# Design review: a minibinder against the activation domain of methionine synthase

The surface covered by this binder was a patchwork of helices, loops and short stretches of strand, with nonpolar side chains set among charged ones. It belonged to the activation domain of vitamin B12 dependent methionine synthase from Eubacteriales.

Target sequence: MERRKPAAIDRATALRYMGASGWTPDAATAVLLDKAEQTVLTAAAPRAVYRRLPRTALPLENCGSDLTRHLQGCDEVLLLAATLGAEVDKLLRRMELTDIALAAAADALASVLLEQVCDELENEIRAQIEAQGVFMTGRYAPGYGDCPLELNDALCLAADTVRGCGLAVTPQHLLTPRKSTTAILGIADHPVTGTRAGCATCHLKETCSFRKRGTTCFTQD

Starting minibinder, 84 residues: MDEVLSETESDLPTAAGPRRVRHVRELPDARGRIVESYDVLDAADRVLASARLSSPQSFPPRARESYGGITLMELIRRAEALQR

Structure prediction before any mutation:
């Protein structure tokens, strides 16, 4: 399923991804970011799939306590998968060979773009299902917290991500194209407490520069 | 190094002139983390500064900030300070 491509990438978030939260770019960095953004937006072809299923349709019982807590009280799940497509991967590989600073900026901007695509899709789905009197948690990705990365195999099979958006799982349980993501969201008939995987469940919490500065890597507004 | 995904060298402009940066992306670890290293080299191939980063692929993109390009910028700034 093709997704709307945002007209711009949130640079403040990209700077946070680069460890530069609150930093005002100088003129040379602003030019670098302009070039990286334009090139990423040109190459990106966002696609996504989602599928609502009973919670029992996936092997979730052995996928860690963090996911279990995230899905507390939910009888259904939403599987979500999104990708920017293979052309972004090719672009990033070319940049790494020719201009490492540009490649690093483009990598961060591509990650932010993918997040914007997922946020827009999630918001659309939430509006539809909450109008029906049900509630949806935030996104929880395989490999987060104590959740095994191997859950990607079952998620992608159940959502048919290969046919739906050209997203496949490697033998190492990684996603290809690389600028891709998967998530599980819980659905319940009552208000839920599972928010987007946060700092308490982040496997980077001991080394995270956002936590050291008393902030988060995600937009709260 | 037969077990890397990629190894490249690039020049990065700095106030003290171009610096050679060697970037290595290793095979994923058991948790699916991609390990990357950046070495800033002098003319004699000595390492002036080094960073090693690890980033998961299958988490929300926003959780990658500590492993991105600003780390390269910090590495270059550190190398410049050591030469002053």
């Amino acid at each position: 399923m093709e997704r709307r491509k945002p007209a711009a990438i949130d640079r403040a978030t990209a700077l946070r991804y680069m460890g530069a939260s609150g930093w005002t770019p100088d003129a040379a960095t602003a030019v670098l970011l302009d070039k990286a953004e334009q090139t990423v937006l040109t190459a990106a072809a966002p696609r996504a799939v989602y599928r609502r299923l009973p919670r029992t349709a996936l092997p979730l019982e052995n996928c860690g306590s963090d996911l279990t807590r995230h899905l507390q009280g939910c009888d259904e799940v939403l599987l979500l998968a999104a990708t920017l497509g293979a052309e972004v991967d090719k672009l990033l590989r070319r940049m790494e060979l020719t201009d490492i600073a540009l490649a690093a900026a483009a990598d961060a901007l591509a990650s932010v773009l993918l997040e914007q695509v997922c946020d827009e899709l999630e918001n659309e789905i939430r509006a539809q299902i909450e109008a029906q009197g049900v509630f949806m948690t935030g996104r929880y990705a395989p490999g987060y917290g104590d959740c095994p990365l191997e859950l990607n195999d079952a998620l992608c099979l159940a959502a048919d991500t290969v046919r739906g958006c050209g997203l496949a799982v490697t033998p190492q349980h990684l996603l290809t194209p690389r600028k891709s993501t998967t998530a599980i969201l819980g659905i319940a008939d009552h208000p839920v407490t599972g928010t987007r995987a946060g700092c308490a469940t982040c496997h980077l919490k001991e080394t995270c520069s956002f936590r050291k500065r008393g902030t988060t890597c995600f937009t709260q507004d | 190094m037969d077990e890397v995904l990629s190894e490249t060298e690039s020049d990065l402009p700095t106030a003290a002139g171009p610096r050679r940066v060697r970037h290595v992306r290793e095979l994923p670890d058991a948790r699916g983390r991609i390990v990357e290293s950046y070495d800033v080299l002098d003319a004699a191939d000595r390492v002036l500064a080094s960073a090693r980063l690890s980033s998961p692929q299958s988490f929300p993109p926003r959780a990658r900030e500590s492993y991105g390009g600003i780390t390269l910028m910090e590495l270059i700034r550190r190398a410049e300070a050591l030469q002053r």

All structures and effects on binding came from computation, and none from experiment. Each mutant was made from the best design so far, the incumbent, and compared with it. Mutations always refer to the binder.

## The binder's long loop, strands and helix

The F59I/E65L mutant was predicted to be a weaker binder than the starting design, the first incumbent. Both mutations put aliphatic side chains in the long loop before the binder's helix, replacing a ring and an acid. Neither design could be placed reliably on the target, so no contact explained the difference.

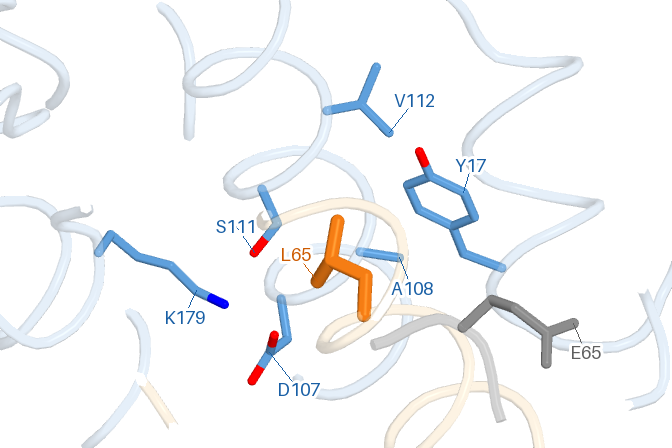
E65L near target Y17, D107 and S111, with the earlier binder laid onto the mutant's pose, the old side chain gray, the new one orange and target residues blue. Only one of the repeated predictions is pictured each time, with dashes for its possible hydrogen bonds; the discussion ignores those that don't recur across predictions.

Next to the incumbent, the S10V/F59I mutant was predicted to bind worse. It paired the same loop isoleucine with the loss of a hydroxyl in the binder's first strand. Its placement was also uncertain, and neither mutation could be blamed separately.

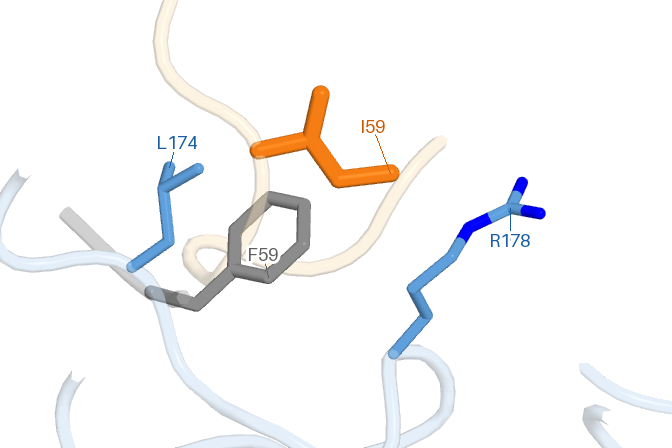
F59I near target L174 and R178, with the earlier binder laid onto the mutant's pose.

The R25I/L72E mutant was expected to bind less tightly than the incumbent. It removed a positive charge from the binder's second strand and added a negative one to the helix, again without a dependable pose to interpret.

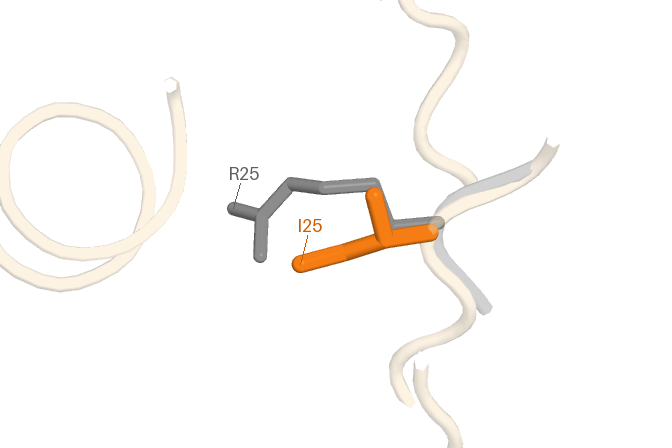
R25I, with the earlier binder laid onto the mutant's pose and no target residue close enough to draw.

Swapped into the incumbent, R25L and E65H impaired predicted binding. Two charged binder residues gave way to leucine and histidine, but the docking stayed unresolved. The starting design remained the incumbent.

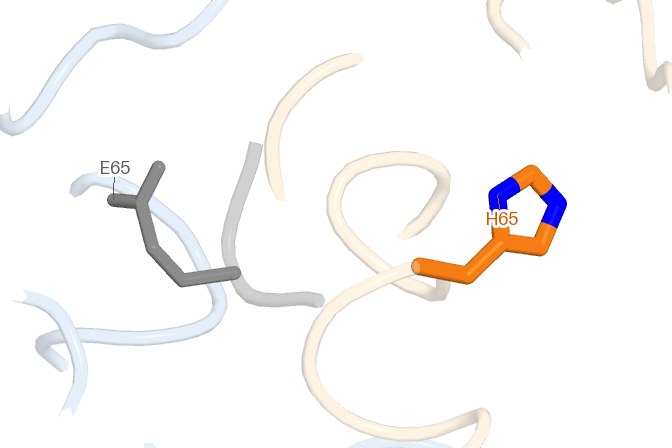
E65H, with the earlier binder superposed on the mutant's pose and no target residue within drawing range.

The S66F/I76F mutant was predicted to be a far stronger binder than the incumbent, and it took up a defined pose. In the binder's loop, F66 lay against target Y17, M18 and G19. In its helix, F76 rested on target I100, A101 and A104. Glycine and alanine leave shallow surfaces that a broad ring can cover, so the phenylalanines plausibly supplied two anchors. Their separate shares were unknown, and both were carried forward.

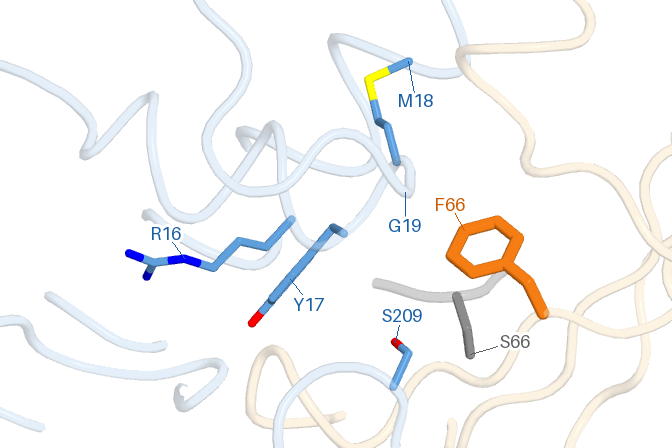
S66F beside target R16, Y17, M18 and G19.

## Around target Y17, Y144 and E96

Next to the new incumbent, the P56E/R62I mutant bound about equally well in the prediction. Binder P56 had rested on target Y144, whereas E56 only grazed Y144 and H203. Binder R62 had lain against target G198, C202 and C217, while I62 merely brushed Y17 and C217. Contacts shifted elsewhere too, and a new backbone hydrogen bond between binder D11 and target L97 may have helped offset the losses. Neither mutation was kept.

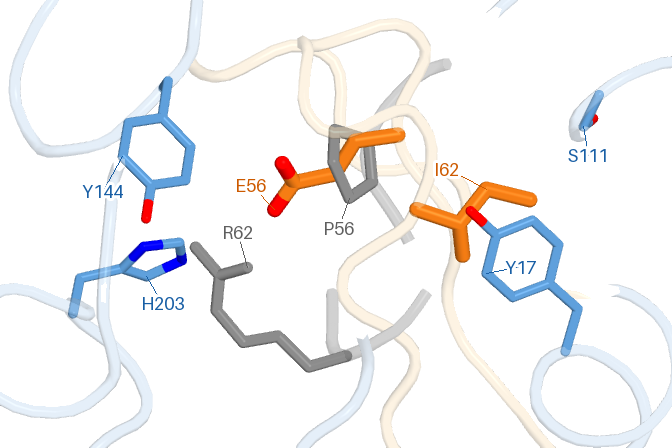
R62I and P56E near target Y17, Y144 and H203, with the earlier binder laid onto the mutant's pose.

The S10F/P61V mutant was expected to bind far less tightly than the incumbent. Binder S10 had hydrogen-bonded to the backbone of target E96 and touched L97 and T98, while binder P61 had sat against target Y17. The mutant could no longer be docked with confidence. A ring may have been too bulky for the serine's place, or the loop may have needed the proline's rigidity.

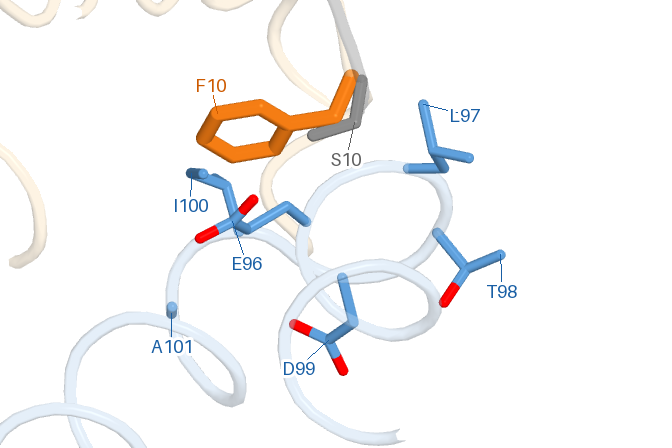
S10F beside target residues E96 to A101, with the mutant laid onto the earlier design's pose.

Swapped into the incumbent, F59G and P60D boosted predicted binding. Binder F59 had leaned on target Y17 and S111, whereas G59 made a backbone hydrogen bond to target T181. Binder D60 kept the proline's contact with target Y144 and added a backbone hydrogen bond to it, despite lying near the like charge of target E115. Binder T71 also gained a hydrogen bond to the backbone of target G19, and binder R25 met target R178. A more pliable loop may have let the main chain reach new partners. The pair was carried forward together.

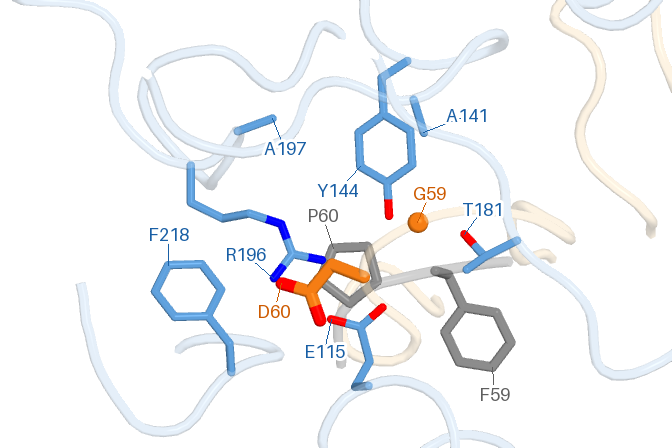
P60D and F59G among target E115, Y144 and T181.

The S10D/D60Y mutant was predicted to be a much weaker binder than this incumbent. Binder Y60 spread over target A141, Y144 and A197, trading the hydrogen bond to Y144 for one to the backbone of A197. Binder D10 bonded to the backbone of target D99 and I100 instead of E96, bringing its charge close to that of D99. Binder L12 also came off target I100 and A101. Repulsion and lost nonpolar contact were plausible costs, though either mutation could have been responsible.

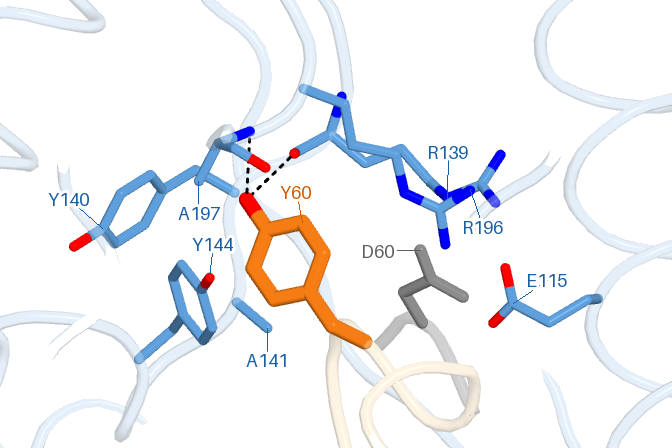
D60Y among target E115, A141, Y144 and A197.

## Around target L174, R178 and H203

Next to the incumbent, the P28S/P56Y mutant was computed to bind about as well. Binder P28 had touched target L149, Q172 and L174, but S28 found no lasting partner. At binder position 56, contact moved from target Y144 to H203. Among other shifts, binder E3 gained a hydrogen bond to target Q172, perhaps in compensation. Neither proline appeared essential, and the incumbent stayed.

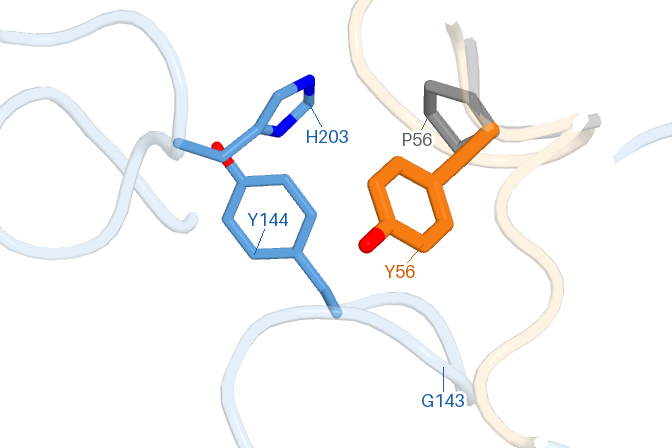
P56Y near target G143, Y144 and H203.

The R25Y/R31K mutant was expected to bind about as tightly as the incumbent. Binder Y25 kept the contact with target R178 without setting two positive charges side by side. Binder K31 only skimmed target G143, whereas the arginine had lain on target H203 and L204. A gain and a loss may have cancelled, or both may have mattered little. Neither mutation was retained.

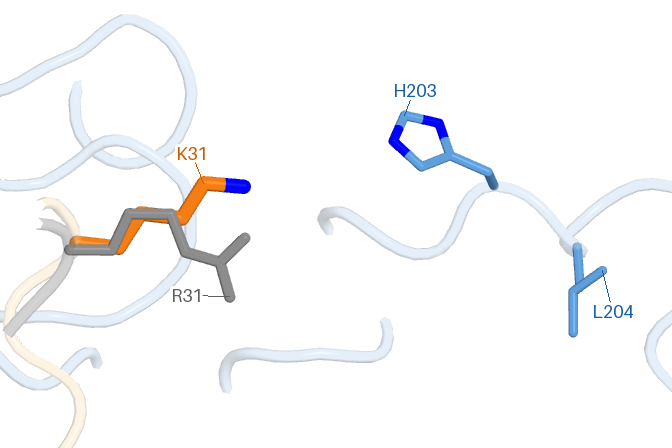
R31K near target H203 and L204.

Introduced into the incumbent, Q57R and R77E severely impaired predicted binding. Binder Q57 had nestled against target L174 and L175 while hydrogen-bonding to the backbone of L175 and R178. The arginine gave all this up for a glancing contact with target P142. Binder position 77 touched target W23 with either side chain. That pointed to the loss of the glutamine, whose amide can both donate and accept hydrogen bonds, although the charge reversal could have contributed.

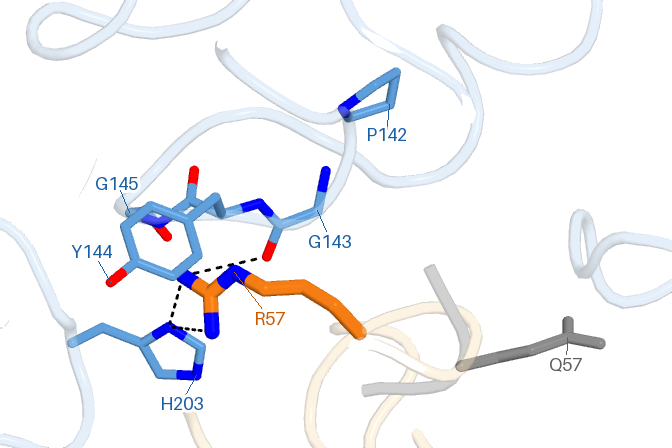
Q57R near target P142, G143 and Y144, with the earlier binder laid onto the mutant's pose.

## The target's M18 and E96 to A104 patches

The S10N/F66I mutant was predicted to be a far weaker binder than the incumbent. Binder N10 preserved the serine's contacts with target E96 and L97. Binder I66, however, lost target Y17 and scarcely reached M18 and G19, and the hydrogen bond from binder T71 to target G19 disappeared. The likelier cause was that a branched side chain could not cover the surface the ring had, though the asparagine was never tested alone.

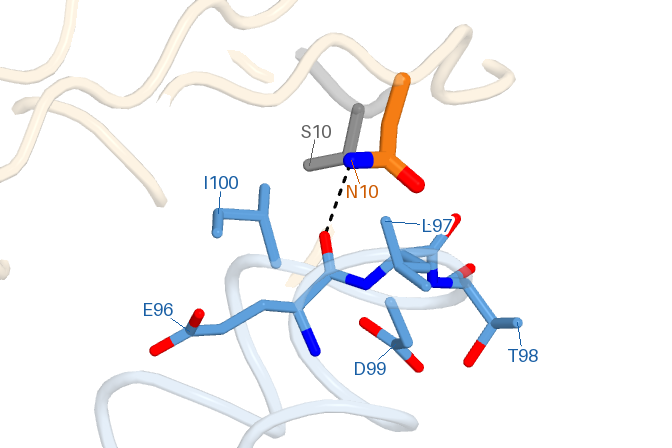
S10N beside target E96, L97 and I100.

Next to the incumbent, the T8V/Y67E mutant was predicted to bind better. Binder T8 had touched target L97, and V8 lay against target E96 instead. Binder position 67 had no persistent contact before or after. Hydrogen bonds appeared from binder S10 to the backbone of target I100 and from binder H23 to target E96, while binder R64 lost its salt bridge to target D107. Valine suits a strand and may have adjusted how this one sat, but the direct contacts did not explain the gain. Both mutations were carried forward.

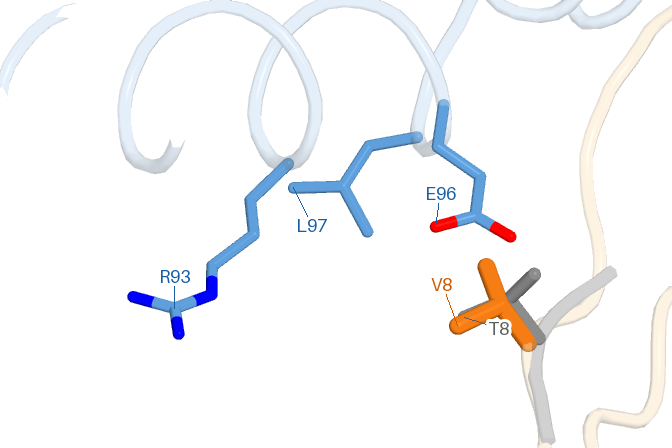
T8V near target R93, E96 and L97.

The R25K/F76M mutant was expected to bind much less tightly than the updated incumbent. Binder F76 had spanned target I100, A101 and A104, while M76 reached only A101. Binder K25 stayed near the like charge of target R178 but lost the arginine's close contact with it. Binder R64 regained its salt bridge, and binder S10 lost its bond to target I100. Flexible methionine was probably a poor substitute for a flat ring here, with the lysine a possible further cost.

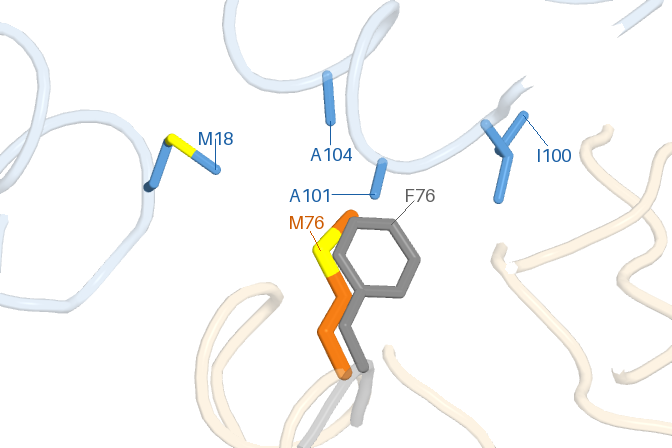
F76M among target M18, I100, A101 and A104.

## The target strand at L174 and L175

Swapped into the incumbent, P28W and Q57I impaired predicted binding. Despite its size, binder W28 made no stable contact where the proline had met target L149, Q172 and L174. Binder I57 lay against target L149 and L174 but could not make the glutamine's hydrogen bonds, and binder I34 and S58 lost their contacts with target L174 and T181, respectively. Since the P28S/P56Y mutant had shed the same proline contacts with no net penalty, the missing amide was the more probable cause. Neither mutation was kept.

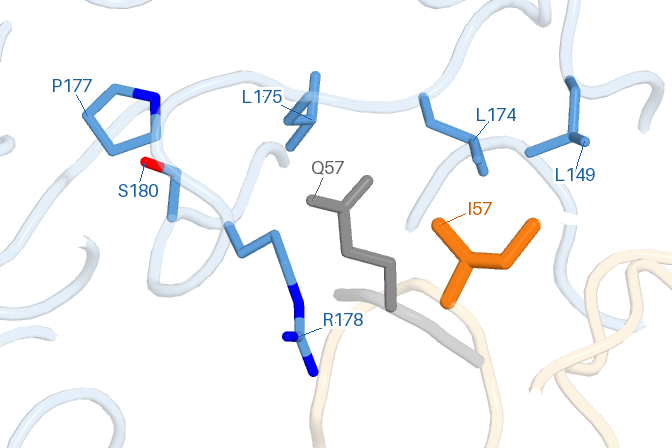
Q57I among target L149, L174, L175 and R178.

## The interface as a whole

The best design carried T8V, F59G, P60D, S66F, Y67E and I76F. It had a confidently modelled interface and was predicted to bind far better than the starting design.

Final sequence: MDEVLSEVESDLPTAAGPRRVRHVRELPDARGRIVESYDVLDAADRVLASARLSSPQSGDPRAREFEGGITLMELFRRAEALQR

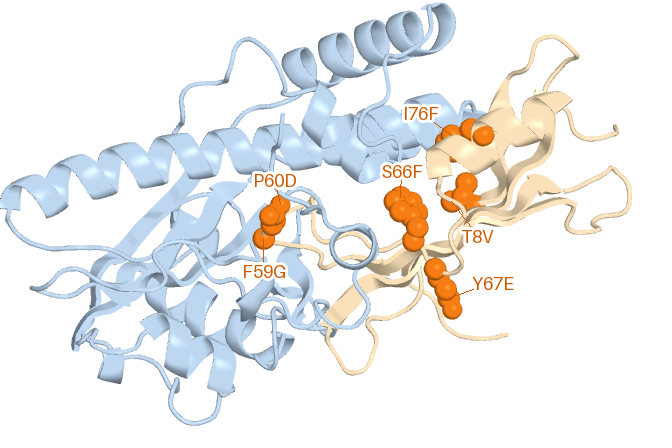
The whole final complex, with the target pale blue, the binder pale orange and the side chains that differ from the start shown as orange spheres.

The predictions favored an aromatic ring on each of two patches: binder F66 on target Y17, M18 and G19, and binder F76 on target I100, A101 and A104. Binder M73 added to the first patch, and binder L12, V21 and Y38 gathered around target I100 in the second.

They also favored hydrogen bonds involving the main chain. These came from a glutamine at binder position 57, facing target L175 and R178, a small serine at binder position 10, facing target E96 and I100, and the binder's G59 and D60 loop beside target Y144. Binder V8 and E67 were favored as a pair, for less clear reasons. Binder positions 31, 56 and 62 tolerated the replacements tried.

Because mutations came in pairs, single-position preferences were inferences. Within that limit, the predictions argued against isoleucine or methionine in place of the binder's two anchoring rings, arginine or isoleucine at its position 57, tyrosine at 60, and a bulky or acidic side chain at 10.